Client: The target is a bacterial ribosomal protein of the L7Ae/L30e/S12e/Gadd45 family.

Target sequence: MKEAKLISLLGLAQKAGKLVTGEFAVEKAVKAGKAKMVLIAADASANTKDRFRSMTAFYQVAHYEVASKEQLGSATGKMHRASVAVLDVGFCDAIKRMIEKTDQ

Starting nanobody: DVQLVESGGGLVQPGGSLRLSCAASGFISSINAMGWFRQAPGKEREFIGAIDLEEGITFYAVSVKGRFTISRDNSKNTLYLQMNSLRPEDTAVYYCAAFESDDYRERIIKEYWGQGTLVTVSS

Here is the predicted structure of the unmutated complex.
């Protein structure tokens, strides 16, 4: 189950202080060059997905649409989160491998 | 539940080496990631490094990269931290952490922490 393993790794990243969550905080981290990757919940609204797709493309930040708002929220100790920014290259590499391995 | 027990801490001279162990017991089949953290007196807990248990991929905080190595013995459910070229600033209580996700609910993360093992680097 790919989402369970992803969420575990995100929990570790949260405790390491390498995540930010919340639409405003994620946008701020992307614009400041601190976000190395953005994860967007697959069940986020089309408007939310389009906004983050455009922003991450403009700032040349990798993005993936994975998991649910509930799952991303749980990794960060919240009920629901549409987006998460990963601030550390090591965690990004591990997350990227996990997502790409299960997607073929 | 999962229990984590760290061991291997002690007093060591600058430039020396120590190997820490983290033995995991209990219902460990759902543990997907593990990591090492440390906390020096009067400071916040600091991330040291982690391992993805499926692929065995390790990565490290900049402060310890090149000096510390994480490894695992699957047959003993034990995570290791090999610490080389130790410095006085590495003095801290070292903690092992493990992260479990609930596959059938896919929304609950449980975290487990050991009690820590003290490493003192002193001339």
């Amino acid at each position: 189950m790919k989402e369970a393993k992803l969420i575990s790794l995100l929990g570790l990243a949260q405790k390491a202080g390498k995540l930010v969550t919340g639409e405003f905080a994620v946008e701020k981290a992307v614009k400041a060059g601190k976000a190395k990757m953005v994860l967007i919940a697959a069940d986020a609204s089309a408007n939310t997905k389009d906004r983050f797709r455009s922003m991450t493309a403009f700032y040349q930040v990798a993005h993936y649409e994975v998991a649910s708002k509930e799952q991303l929220g749980s990794a960060t100790g919240k009920m629901h989160r549409a987006s998460v920014a990963v601030l550390d290259v090591g965690f990004c590499d591990a997350i990227k491998r996990m997502i790409e391995k299960t997607d073929q | 539940d999962v229990q984590l027990v760290e061991s291997g801490g002690g007093l060591v001279q600058p430039g020396g080496s120590l190997r820490l162990s983290c033995a995991a017991s209990g219902f460990i089949s759902s543990i997907n990631a593990m990591g090492w953290f440390r906390q020096a007196p009067g400071k916040e807990r600091e991330f040291i490094g982690a391992i993805d248990l499926e692929e065995g991929i390790t990565f490290y905080a900049v402060s310890v990269k090149g000096r510390f190595t994480i490894s695992r013995d699957n047959s003993k459910n034990t995570l290791y931290l090999q610490m080389n070229s130790l410095r006085p600033e590495d003095t801290a209580v070292y903690y092992c952490a493990a992260f479990e996700s609930d596959d059938y609910r896919e929304r609950i993360i449980k975290e487990y922490w050991g009690q820590g093992t003290l490493v003192t680097v002193s001339s």

Consultant: Every structure and binding outcome here comes from computation, and none from measurement.

Client: Numbering sequentially along each chain, what does N32I+E55D do to the nanobody?

Consultant: N32, in CDR1, touches target K5 and hydrogen-bonds to target S8, while E55, in CDR2, forms a salt bridge with target K101. The mutant is predicted to weaken binding greatly. No reliable complex emerges, so the loss of those polar contacts is only a possible cause.

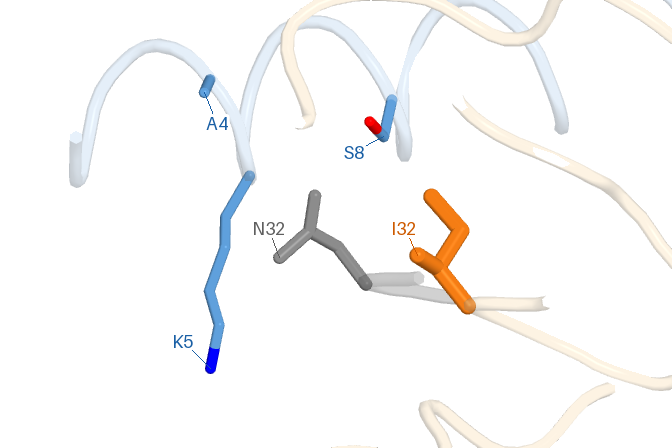
N32I near target A4, K5 and S8, with the old side chain gray, the new one orange and target residues blue. Each close-up shows one of several predicted models, with close polar atoms joined by dashes; some don't hold up in repeat predictions, and the text doesn't count them.

Client: What about F99R+R107Q?

Consultant: Both are in CDR3. F99 lies against target S8, G11, L12 and K15, and R107 pairs with target E70. The predicted loss is large, and the binding mode is uncertain. Arginine may suit the partly nonpolar patch beside target K15 poorly, and glutamine cannot keep the salt bridge.

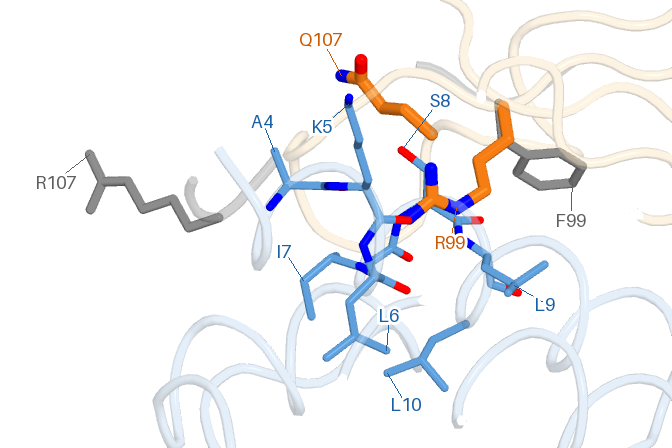
F99R+R107Q laid onto the earlier pose, with target residues A4 through L10.

Client: And F99Y+E100D?

Consultant: F99 covers that same helical patch, whereas its neighbor E100 only grazes target S8. Affinity is expected to fall sharply, with no dependable pose. Tyrosine's hydroxyl may lack room or a partner, though E100D could also contribute.

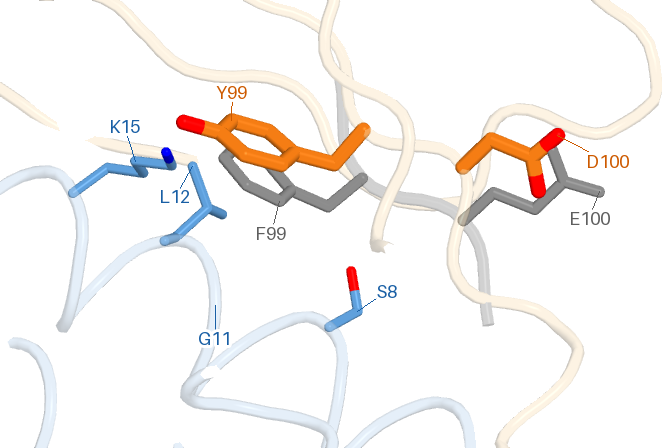
F99Y+E100D with target S8, G11, L12 and K15.

Client: How does F99S+I109Q fare?

Consultant: Alongside F99, this changes I109 in CDR3, which rests on target I7 and A75. It is predicted to be very harmful. The new contacts are unresolved, but making two hydrophobic side chains polar probably sacrifices packing.

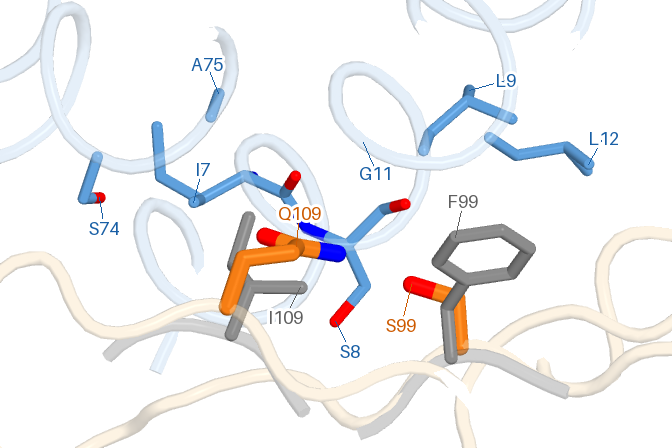
F99S+I109Q laid onto the earlier pose, near target I7, G11, L12 and A75.

Client: What happens with E55W+I108Y?

Consultant: E55 pairs with target K101, and I108, in CDR3, brushes target S74. This is a predicted loss, though milder than the preceding ones. The mutant has no clear placement, and either bulky ring might be hard to accommodate.

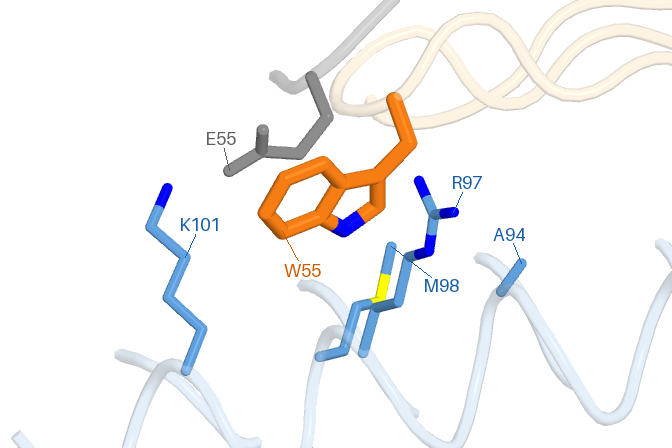
E55W with target A94, R97, M98 and K101.

Client: And F59Q+I108Y?

Consultant: F59, in CDR2, sits against target L9, G90, F91 and A94, while I108 is peripheral. The pair is expected to reduce affinity greatly and gives no trustworthy complex. Losing a ring from a hydrophobic patch is a plausible cause, but neither substitution is isolated.

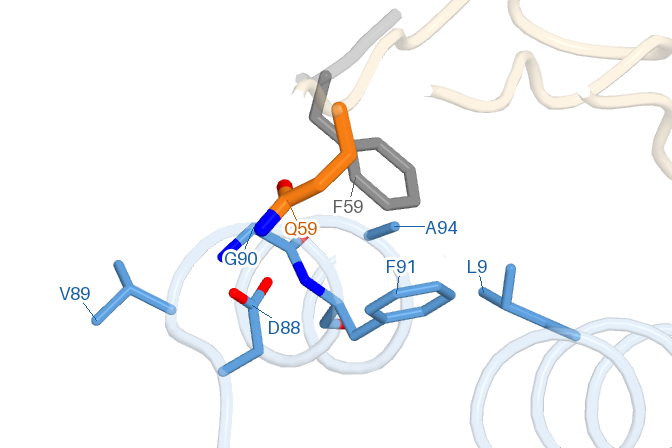
F59Q laid onto the earlier pose, near target L9, G90, F91 and A94.

Client: What does D103E do alone?

Consultant: D103, in CDR3, just reaches target A4. The substitution is predicted to strengthen binding, so this becomes the best design so far and the base for what follows. E103 touches target M1, perhaps thanks to its extra methylene, although binder S101 loses a hydrogen bond to the backbone of target A4.

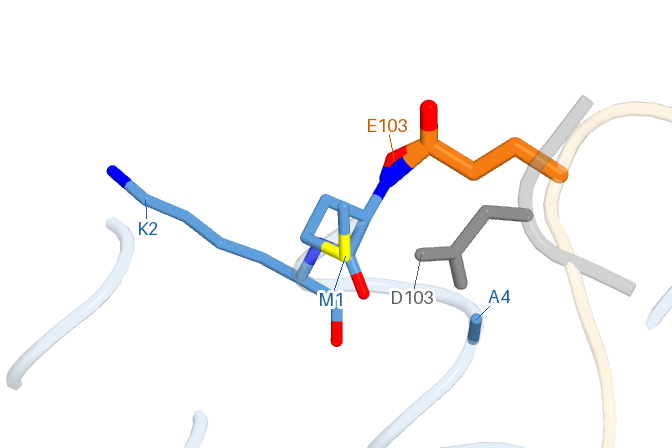
D103E with target M1, K2 and A4.

Client: Suppose F99W+R107Y is added to that.

Consultant: F99 still covers the patch around target G11 and L12, and R107 still pairs with target E70. A large loss is predicted, with no reliable pose. Tryptophan may be too big for the site, and tyrosine gives up the charge pair.

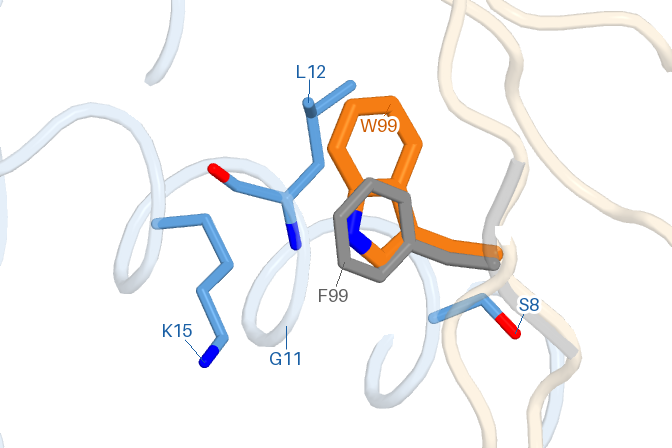
F99W laid onto the earlier pose, with target S8, G11, L12 and K15.

Client: What about E54K?

Consultant: E54, in CDR2, makes a salt bridge with target K5. Reversing its charge is predicted to weaken binding severely. The geometry is uncertain, but the likely reason is that an attraction becomes a repulsion between lysines.

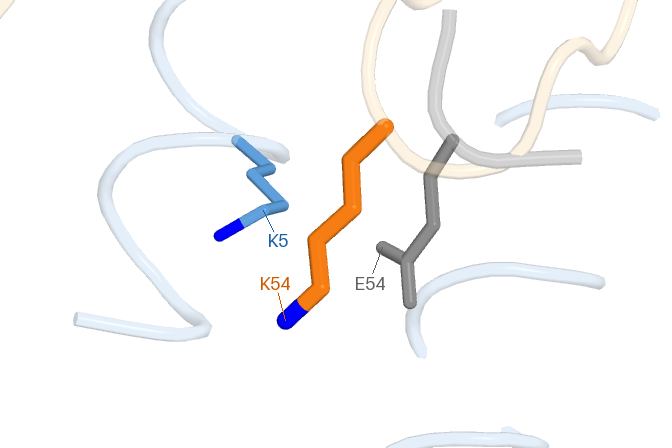
E54K with target K5.

Client: And E55D+D102E?

Consultant: E55 bridges to target K101, and D102, in CDR3, skims target A4. Although both charges are preserved, the mutant is predicted to be very harmful, and its placement is unclear. E55D now features in two large losses, which hints that aspartate is too short here, but both involve another substitution.

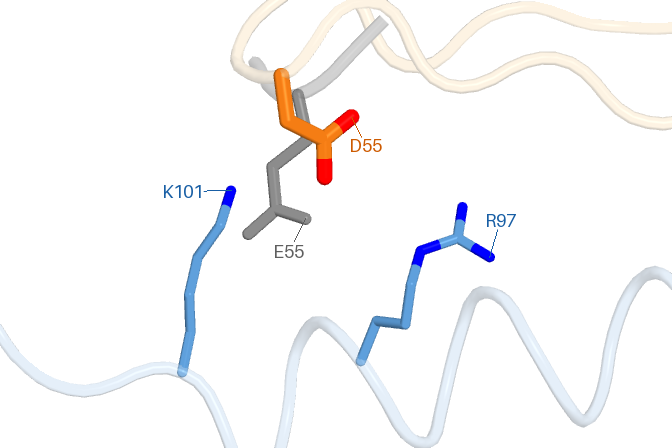
E55D with target R97 and K101.

Client: How about F59G+S101M?

Consultant: F59 contacts target G90, F91 and A94. S101, in CDR3, touches target A4 and I7, and its backbone hydrogen-bonds to target S8. Affinity is expected to drop steeply. Without a credible pose, I can only infer that glycine leaves a gap or methionine crowds the helix.

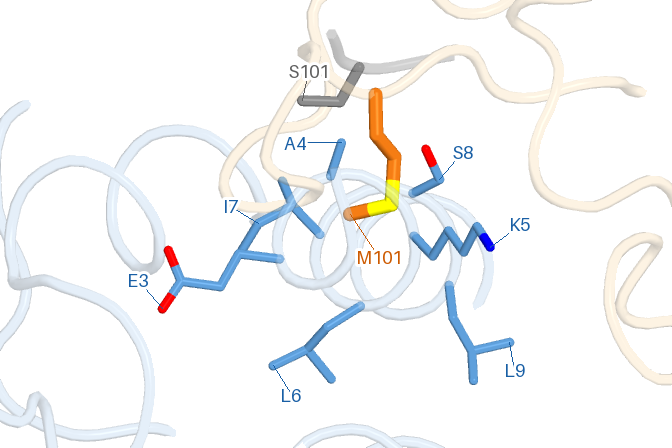
S101M laid onto the earlier pose, with target residues E3 through L9.

Client: What does F99V do by itself?

Consultant: F99 spans target S8, G11, L12 and K15. The result is a large predicted loss. Valine keeps target S8 and L12 but misses the other two. Binder A50 also loses target L12, and binder S101 its backbone bond to target S8, although binder F59 gains target L9. This suggests that hydrophobicity alone is not enough, and that the ring's reach matters.

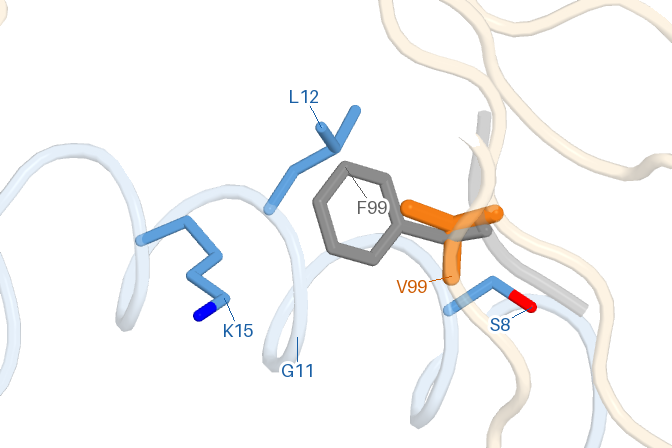
F99V with target S8, G11, L12 and K15.

Client: And E55Y+I109L?

Consultant: E55 has its salt bridge to target K101, and I109 lies on target I7 and A75. The pair is expected to enhance affinity and joins D103E in the best design so far. Y55 rests on target M98, L109 keeps the isoleucine's partners, and binder F47 gains target L12. Better packing may outweigh both the lost bridge and a new approach of binder R45 to the like-charged target K15. Neither substitution can take the credit alone.

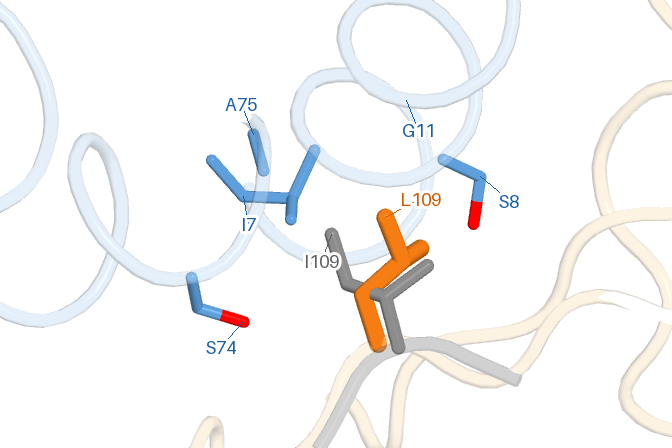
I109L with target I7, S8, G11, S74 and A75.

Client: What comes of I57K?

Consultant: I57, in CDR2, leans on target R97. Lysine is predicted to weaken binding greatly, leaving no convincing complex. It probably trades nonpolar contact for repulsion from the arginine.

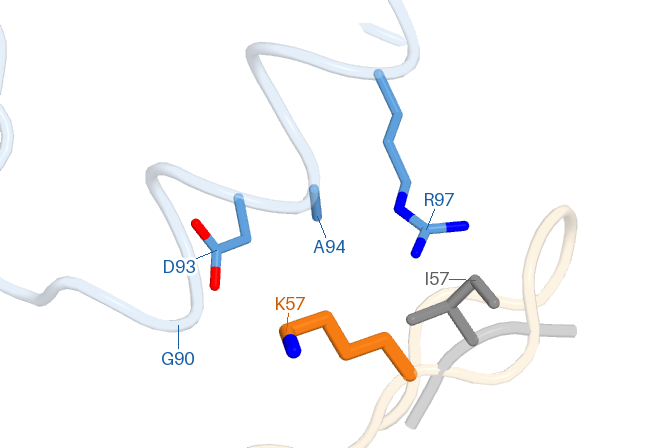
I57K with target G90, D93, A94 and R97.

Client: And A33M+F59E?

Consultant: A33, in CDR1, touches target S8, and F59 covers target G90, F91 and A94. The predicted loss is large and the pose unresolved. Methionine may be too bulky, or glutamate may put a charge against a nonpolar surface.

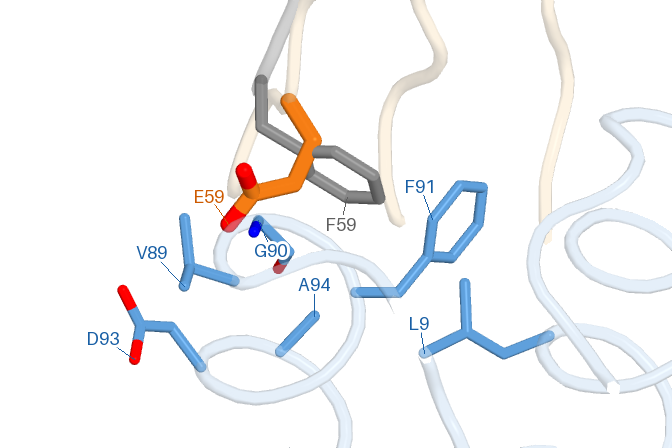
F59E laid onto the earlier pose, near target G90, F91, D93 and A94.

Client: What about F59D alone?

Consultant: It removes the same ring from target G90, F91 and A94, and is predicted to be very harmful. Aspartate finds no stable partner and the nanobody shifts, with binder F47 losing target L12 and binder W113 losing target K15. The ring therefore seems to help position the wider interface.

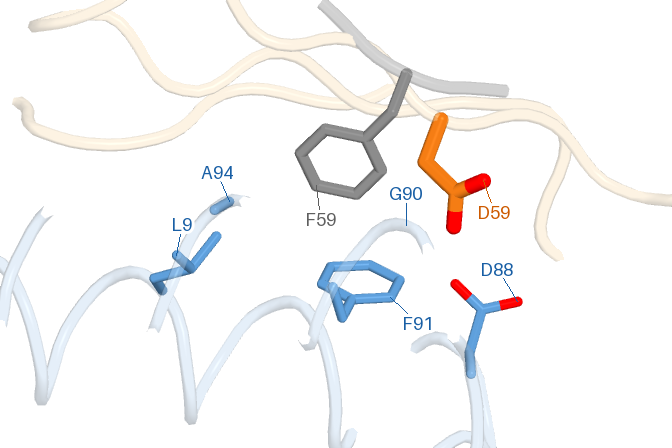
F59D with target L9, D88, G90, F91 and A94.

Client: How does E100G+S101A fare?

Consultant: E100 grazes target S8, while S101 touches target A4 and I7 and bonds to target S8 through its backbone. This is a predicted gain, and both substitutions enter the best design so far. G100 remains marginal, and A101 keeps the packing without the hydrogen bond. Binder E111 also loses its packing against target K15. These contacts do not explain the gain, though alanine may suit its nonpolar neighbors or glycine may relax the loop.

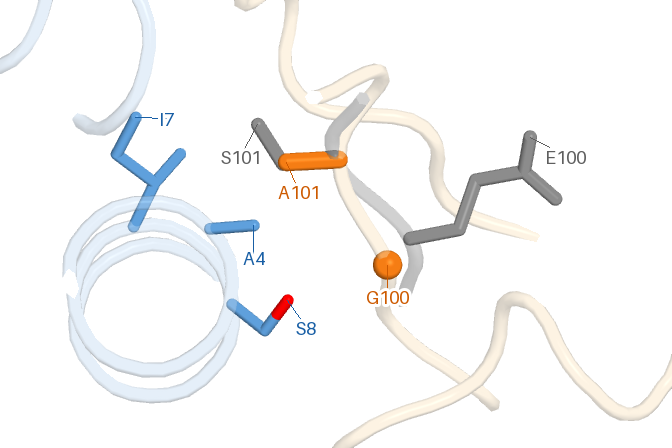
E100G+S101A with target A4, I7 and S8.

Client: And N32P+F59M?

Consultant: N32 touches target K5 and S8, hydrogen-bonding to the serine, and F59 now rests on target G90 and F91. The mutant is expected to reduce affinity. Both new residues keep those neighbors, but the hydrogen bond goes and binder F47 loses target L12. Those losses may outweigh a new contact from binder I57 to target A94 and a backbone bond from binder A101 to target S8.

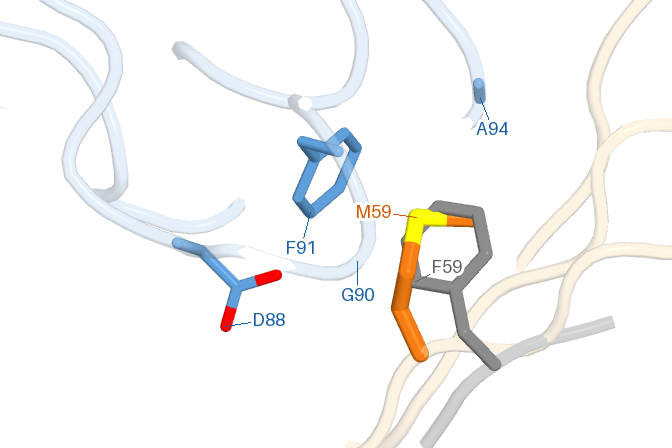
F59M with target D88, G90, F91 and A94.

Client: Which design comes out best overall?

Consultant: The one carrying E55Y+E100G+S101A+D103E+I109L. It is predicted to bind far better than the starting nanobody, and its interface is modelled with confidence.

Final sequence: DVQLVESGGGLVQPGGSLRLSCAASGFISSINAMGWFRQAPGKEREFIGAIDLEYGITFYAVSVKGRFTISRDNSKNTLYLQMNSLRPEDTAVYYCAAFGADEYRERILKEYWGQGTLVTVSS

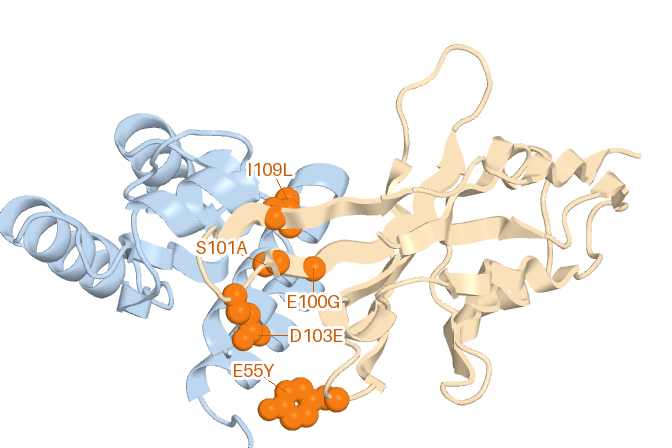
The final complex, with the target pale blue, the binder pale orange and side chains that differ from the start as orange spheres.

Client: So what does this target want from a binder?

Consultant: The predictions favor phenylalanine at two binder positions: 99, across target S8, G11, L12 and K15, and 59, against target G90 and F91. Every mutant that replaces either is a predicted loss, with F99V and F59D giving the most direct evidence. They also favor an acid at binder 54 facing target K5, and a hydrophobic residue at binder 57 along target R97.

Around these, the best model keeps a hydrogen bond from binder N32 to target S8 and a salt bridge from binder E111 to target K15. The nanobody's framework takes part too, with F37, F47 and W113 together covering target L12, K15, A16 and F91.

The predicted gains come with glutamate at binder 103, tyrosine at 55 together with leucine at 109, and glycine at 100 together with alanine at 101. In the final model, Y55 lies against target R97, and L109 against target I7, G11 and A75. The predictions argue against positive charges facing target K5 or R97, against small or charged replacements for either phenylalanine and, less certainly, against enlarging the ring at binder 99.